The target is calmodulin from Alveolata, or possibly one domain of it. Its binding site combines helices bearing exposed nonpolar side chains with loops rich in acidic residues.

Target sequence: MEKLKQSPAELLKIVQIKPIEQECLDRVFAYLIDKDPKKPEEHKKKIGEGDLMKVLTFLGQKPSKSEVKLIIWEVDDDLDGYVSKEEFQTMYKRCISDDTGLEPRKLFNLVQFLMYDKTFKGRVTVEETLQILYVRYGRERLDDEIKAIFGDDEKNGDGSEKEITYGEYVEKINKRALEEQKKIIQARMRGELKKQDNEDQ

Starting design, an 82-residue minibinder: MTAAELLEKIIETGKEFERTLDVEGGREIKRLIREWRYASFDTVIDDEMDEKDANDFIERVQLDLARFVMDVLEDKKRVEAQ

Structure prediction before any mutation:
Amino acid sequence: MEKLKQSPAELLKIVQIKPIEQECLDRVFAYLIDKDPKKPEEHKKKIGEGDLMKVLTFLGQKPSKSEVKLIIWEVDDDLDGYVSKEEFQTMYKRCISDDTGLEPRKLFNLVQFLMYDKTFKGRVTVEETLQILYVRYGRERLDDEIKAIFGDDEKNGDGSEKEITYGEYVEKINKRALEEQKKIIQARMRGELKKQDNEDQ
Amino acid sequence: MTAAELLEKIIETGKEFERTLDVEGGREIKRLIREWRYASFDTVIDDEMDEKDANDFIERVQLDLARFVMDVLEDKKRVEAQ
Repeated sequence: MEKLKQSPAELLKIVQIKPIEQECLDRVFAYLIDKDPKKPEEHKKKIGEGDLMKVLTFLGQKPSKSEVKLIIWEVDDDLDGYVSKEEFQTMYKRCISDDTGLEPRKLFNLVQFLMYDKTFKGRVTVEETLQILYVRYGRERLDDEIKAIFGDDEKNGDGSEKEITYGEYVEKINKRALEEQKKIIQARMRGELKKQDNEDQ
Repeated sequence: MTAAELLEKIIETGKEFERTLDVEGGREIKRLIREWRYASFDTVIDDEMDEKDANDFIERVQLDLARFVMDVLEDKKRVEAQ
């Protein structure tokens, strides 16, 4: 079999979004574009700063205007200050294919949480994550991914179903990302990590 | 390229961008900032900075550079309105 001679950007182009993921992405995009009534007509079908500010505020965050602009800027290829459907799709593909943990993920983390939060209530249960986690990671990794988000138990100490907020979700995801980056760097420093471009080159 | 070399290139590219006010210059600076992020993560870790402090440092500098690009684009709008 001929090895792929593709750059990381070319490999991202072959990543496919599963039909169930696409349905959730479409729902989330439709949700995100419909929050700022002051948005210019030509940008009504794009995610704007006002849209993100309202959603993040609803989710209990207090971002500055500059921080929201950075979220948009990281995925805004034409620098018009908005995120198109195409840029949204490209961002999702980039992040699900990223095995380094170094790609900007601020919008992705929000989108991923909202894909779980089917009713947009600002909280997510284990059951609400199952479909997406299964599709992305398969049965073998499902329990590990659930534990990464919710911890070792699916329920609170009193037996009630565990829910997490967006803030709790982001804290756990960021902590996991930092631990993975640390492992990669430590392996590089010890010479344990072989060059990853050796496959099929 | 090292983080220092990338920062110097960002500054040089930024001076041309401020003169031309061209969106392609803004995209080039964005590309350089992304490369700087990766290079700066290596540099900060080599200095044995705490993981949280390293991430906060990289994000803060990236935010400042992104503001630079957006300020230049806003100045373009102001100049064109005169």

The binder's second and third helices meet the target around L70, W73 and L79, along the loop carrying L102 and E103, and on the helical stretch from L178 to M189. All structures and verdicts on binding here come from computed models of the interface, and none has been checked by experiment. Each variant is made from the running best, initially the starting design.

Binder D46, in helix 2, has no steady contact with the target. Is the D46I variant a stronger or weaker binder than the running best?

Prediction: Weaker, so the starting design stays. The variant cannot be placed reliably on the target. Exposing a nonpolar side chain may be unfavorable here, but the contacts do not explain the loss.

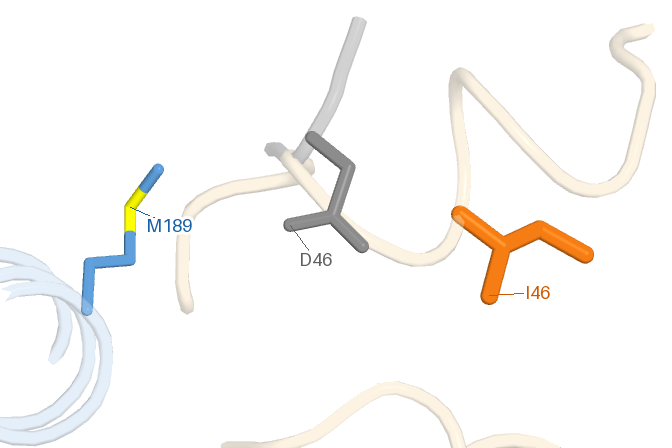
D46I laid onto the earlier pose, with the old side chain in gray, the new one in orange and target M189 in blue. The close-ups each come from a single predicted structure, whose polar contacts are dashed; the text follows the consensus of the predictions, so the two can differ.

Binder E51, in helix 3, rests against target K182. Evaluate E51L: better binder, worse binder, or equivalent?

Prediction: A far better binder, and the new running best. Leucine keeps the contact with target K182 and adds L178, Q181 and I185. Although a nearby lysine might seem to call for an acid, this patch probably acts as a nonpolar surface, formed partly by the carbon chains of lysine and glutamine.

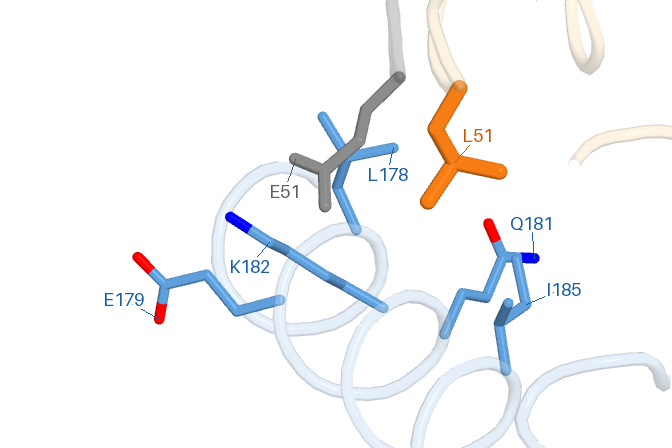
E51L with target L178, E179, Q181, K182 and I185.

Binder R37, in helix 2, hydrogen-bonds to the backbone of target L102, while binder A66, in helix 3, touches target W73. Is the interaction with the target likely to be reinforced by R37K/A66F?

Prediction: Yes, likely reinforced, and both replacements are carried forward. Lysine keeps the backbone bond and also leans on target L102, while phenylalanine spans target K69, L70 and W73. Binder R27 shifts its backbone bond from target D77 to D78, and binder V69 leaves target W73. The ring plausibly fills space that alanine left open, but neither replacement can be credited alone.

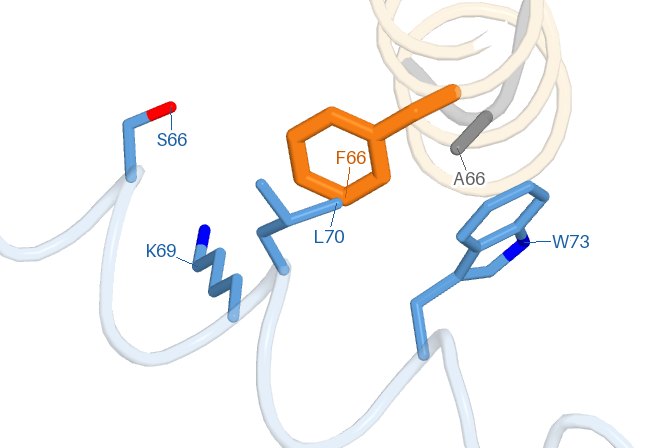
A66F with target S66, K69, L70 and W73.

In this running best, binder D46 forms a salt bridge with target K195. What's the likely effect of D46R?

Prediction: Likely a large loss in binding, so aspartate stays. Arginine finds no steady partner on the target. Reversing the charge removes the attraction to target K195, which may account for the cost in this particular design.

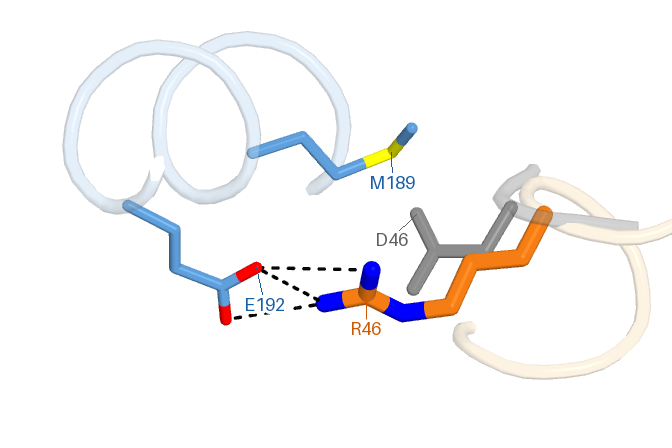
D46R with target M189 and E192, the old binder laid onto the new pose.

Binder F41, in helix 2, sits among target T100, L102, Q181 and I185. Is the F41W variant predicted to be an improvement on the running best?

Prediction: No, a large step backward, and F41 is retained. Tryptophan touches target L102, L178, Q181 and I185, and the binder shifts. Binder I45, L51 and N55 gain contacts with target K182, E179 and L178, respectively, but binder V23 loses target L79 and binder R27 loses target D78. The bulkier ring seems to fit only by pulling the other end of the interface loose.

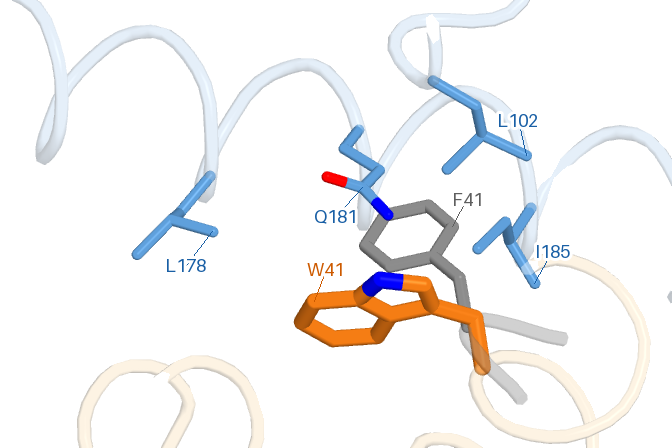
F41W with target L102, L178, Q181 and I185, the old binder laid onto the new pose.

Binder E35, in helix 2, makes no lasting contact with the target. Is the E35Q variant a stronger or weaker binder than the running best?

Prediction: Much weaker, and it is set aside. Glutamine has no regular partner either, and binder V23 loses its contact with target L79. The local contacts do not explain so large an effect.

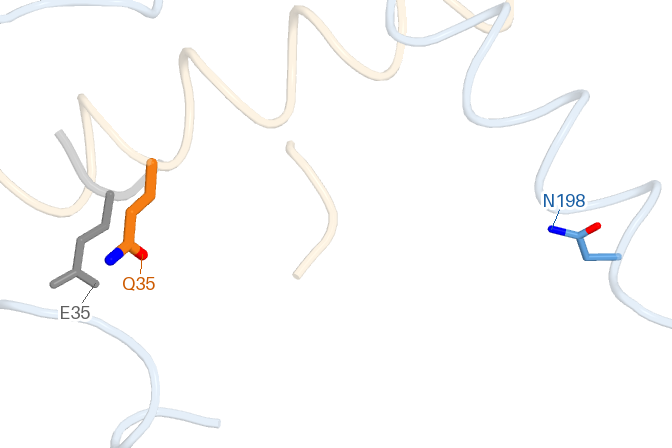
E35Q with target N198.

Binder E48, in the loop between helices 2 and 3, lies against target M189. Evaluate E48I: better binder, worse binder, or equivalent?

Prediction: A far worse binder, so E48 remains. No dependable bound arrangement emerges. Isoleucine might look a good match for methionine, but its branched, nonpolar side chain may suit this loop poorly.

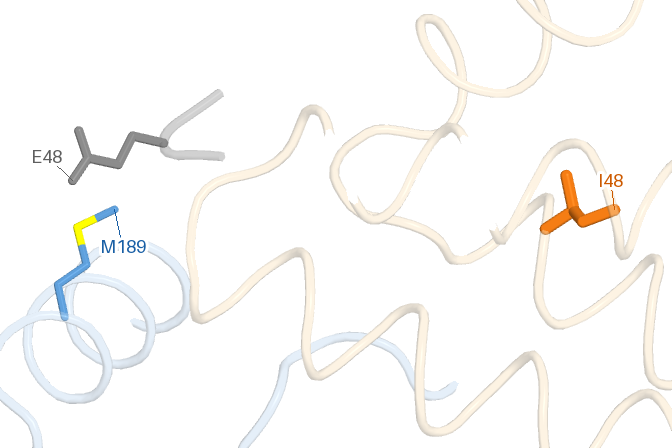
E48I laid onto the earlier pose, with target M189.

In helix 2, binder R27 touches target D78 and L79 and hydrogen-bonds to the D78 backbone. Binder R34 forms a salt bridge with target E103, close to the like charge of target R94. Is the interaction likely to be reinforced by R27S/R34P?

Prediction: No, likely badly undermined, and neither replacement is kept. The variant's position on the target is uncertain. Serine is probably too short to stand in for arginine, while proline cannot form the salt bridge and tends to break helices. Their separate contributions are unknown.

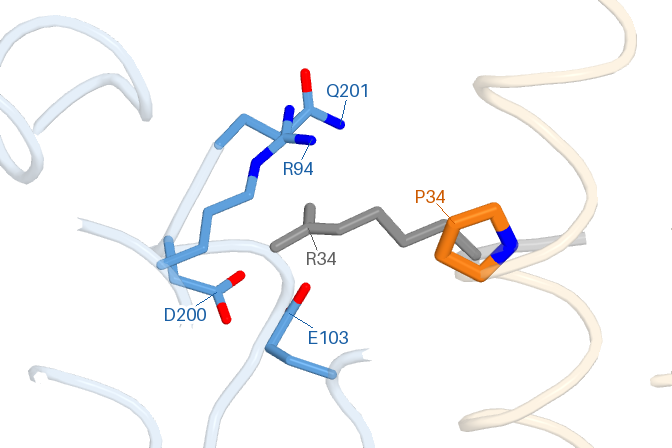
R34P laid onto the earlier pose, with target R94, E103, D200 and Q201.

Binder I33, in helix 2, presses against target W73. What's the likely effect of I33L?

Prediction: Likely a gain in binding, and this variant becomes the running best. Leucine touches the same tryptophan, so no new partner explains the gain. Moving the branch away from the backbone may improve the fit against the ring, and leucine generally suits helices better than isoleucine does.

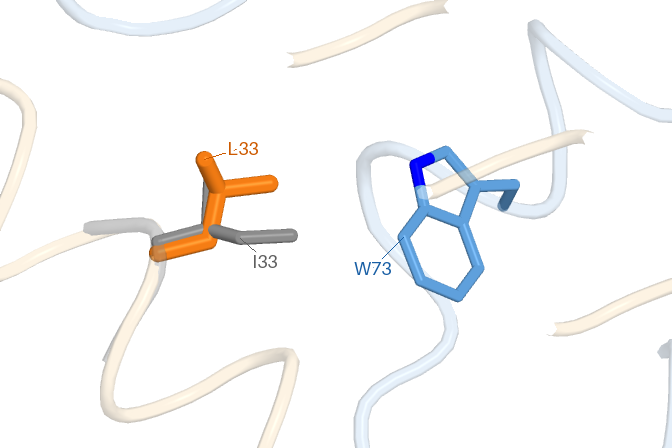
I33L with target W73.

Binder F66 lies across target K69, L70 and W73. Would the F66Y variant be expected to improve on the running best?

Prediction: No, a large step backward, so phenylalanine stays. Tyrosine still meets target L70 and W73 but no longer K69. Its hydroxyl may crowd the site or be costly to bury without a hydrogen-bond partner.

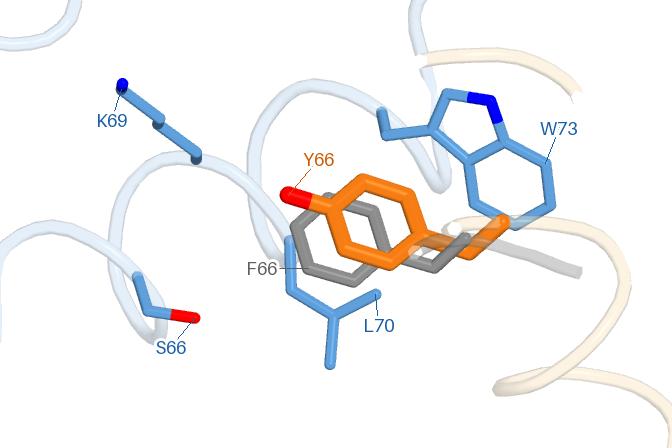
F66Y with target S66, K69, L70 and W73.

With I33L in place, binder D46 is modelled near the like charge of target E192, without a salt bridge. Is the D46R variant a stronger or weaker binder than this running best?

Prediction: Neither, about on par with it, and D46 is kept. Arginine again has no steady target contact. This time there is no bridge to target K195 to lose, which may be why the same replacement costs so much less.

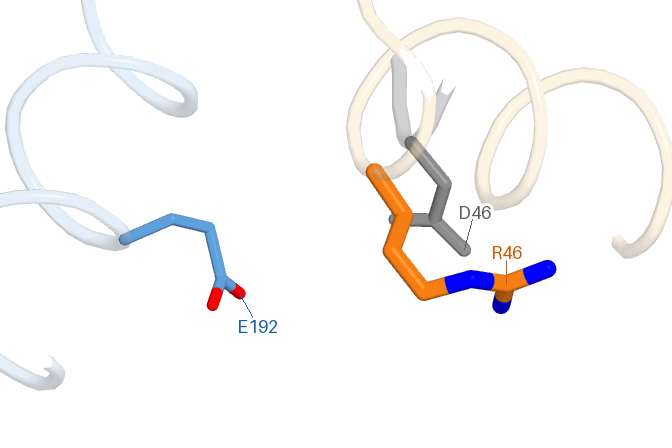
D46R with target E192.

Binder N55, in helix 3, hydrogen-bonds to target Q181. Evaluate N55L: better binder, worse binder, or equivalent?

Prediction: Equivalent, leaving the running best unchanged. Leucine rests on target Q181 in place of the hydrogen bond, and binder L51 loses touch with target L178. The new packing appears roughly to offset what is given up.

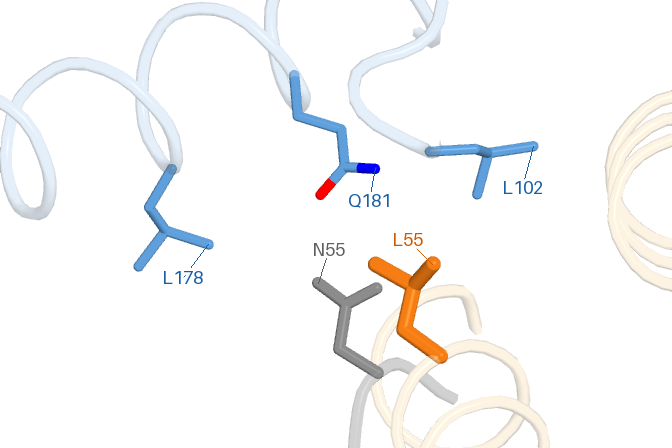
N55L with target L102, L178 and Q181.

Binder I45, near the end of helix 2, contacts target I185 and R188. Is the interaction with the target likely to be reinforced by I45L?

Prediction: No, likely left as is, and I45 stays. Leucine holds neither contact steadily, which suggests that packing at this position contributes little.

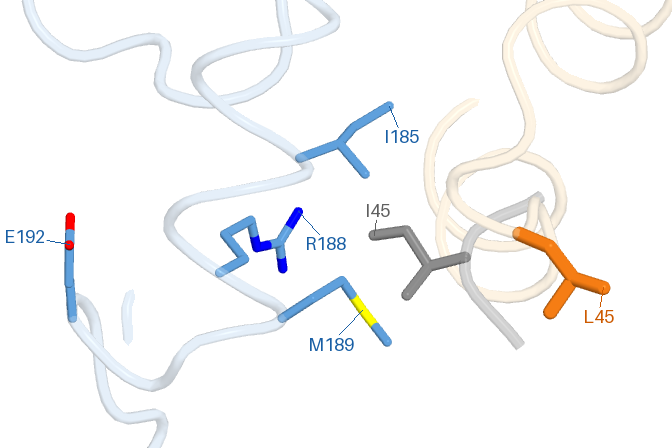
I45L with target I185, R188, M189 and E192.

Binder D47, in the loop after helix 2, has no consistent partner on the target. What's the likely effect of D47G?

Prediction: Likely a gain in binding, and the replacement joins the running best. Glycine makes no steady contact itself, but other contacts change. Binder Y38 now packs against target E103, binder V44 takes over from I45 on target I185, and binder L51 loses target L178. Glycine allows backbone angles that other residues disfavor, so it may ease the turn and let the helices settle differently.

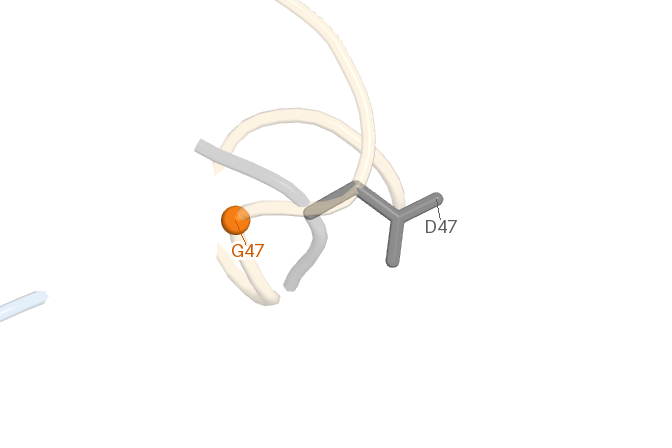
D47G, with no target residue near enough to be drawn.

Binder K37 donates a hydrogen bond to the backbone of target L102. Is the K37E variant predicted to be an improvement on the running best?

Prediction: No, a step backward, so lysine remains. Glutamate only grazes target L102, and binder Y38 loses its packing against target E103. A carboxylate cannot donate a hydrogen bond to a backbone carbonyl, and its charge is probably unwelcome beside this acidic loop.

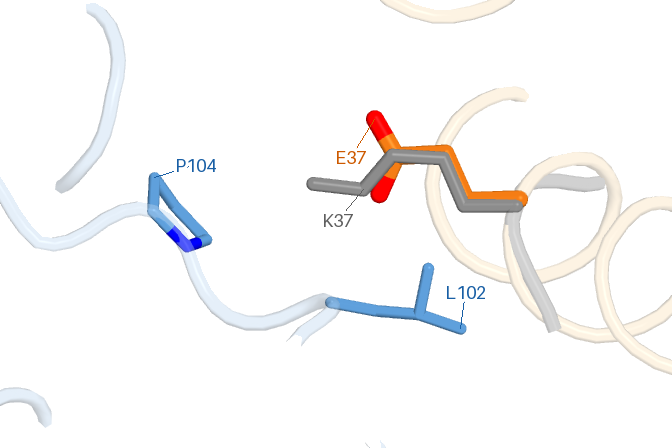
K37E with target L102 and P104.

Binder I45 now rests only on target R188. Is the I45V variant a stronger or weaker binder than the running best?

Prediction: Neither, about level with it, and the replacement is not adopted. The shorter valine just brushes target I185 and M189. As with leucine, the result suggests a peripheral position that accepts several aliphatic side chains.

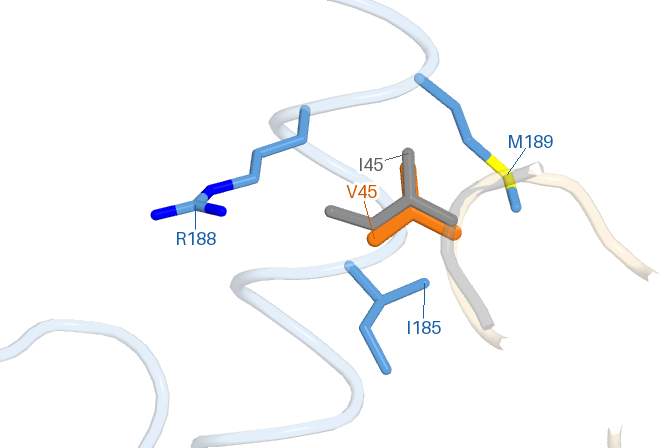
I45V with target I185, R188 and M189.

Binder F66 still covers target K69, L70 and W73. Evaluate F66L: better binder, worse binder, or equivalent?

Prediction: A far worse binder, so F66 is retained. Leucine reaches the same target residues, and binder D42 gains a salt bridge with target R188. However, binder K37 loses its bond to the target L102 backbone, and binder Y38 and F41 lose their packing against target E103 and T100, respectively. The broad, flat ring may seat the binder in a way that supports these distant contacts.

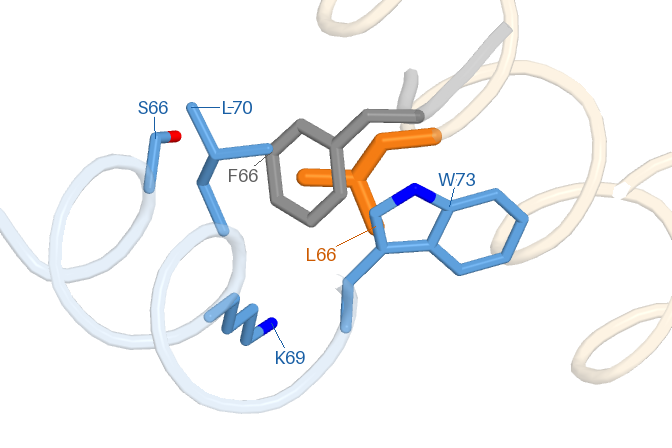
F66L with target S66, K69, L70 and W73.

The best design overall carries I33L/R37K/D47G/E51L/A66F. It is predicted to bind far better than the starting design, and its interface is modelled with confidence.

Final sequence: MTAAELLEKIIETGKEFERTLDVEGGREIKRLLREWKYASFDTVIDGEMDLKDANDFIERVQLDLFRFVMDVLEDKKRVEAQ

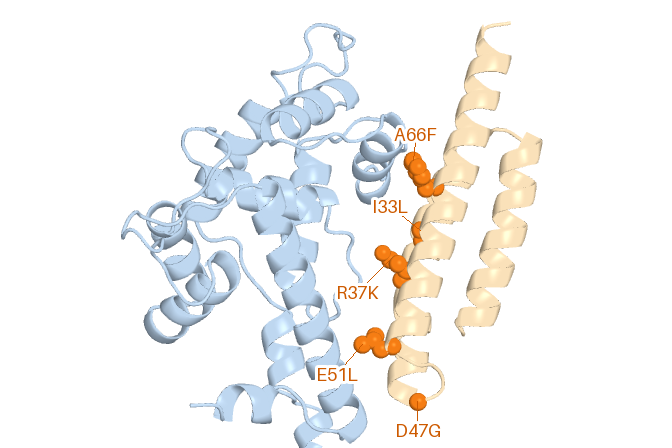
The whole final complex, with the target in pale blue, the binder in pale orange and the side chains that differ from the start as orange spheres.

The predictions favor a binder that covers two largely nonpolar patches with closely fitted side chains. Around target W73, they prefer leucine to isoleucine at binder position 33, and phenylalanine to either tyrosine or leucine at 66. Around target Q181 and I185, they strongly prefer leucine to glutamate at binder position 51, and phenylalanine to tryptophan at 41, where the ring also reaches target L102.

Along the target's acidic loops, the favored design presents long, positively charged side chains. Binder R27, K30 and K37 hydrogen-bond to the target backbone, and binder R34 pairs with target E103, which also receives a hydrogen bond from binder Y38. Of these positions, only 37 is varied alone, and there lysine is preferred to glutamate. Glycine is favored at binder loop position 47, while positions 45 and 55 tolerate the aliphatic replacements tried without benefiting.

The predictions argue against changing the binder's phenylalanines at 41 and 66 as tried here, placing an acid at 37, putting isoleucine at 46 or 48, and combining serine at 27 with proline at 34. They also advise care with the binder's acidic residues outside the main patches: E35Q is costly despite having no steady target contact, and D46R is costly in the design where the aspartate holds a salt bridge.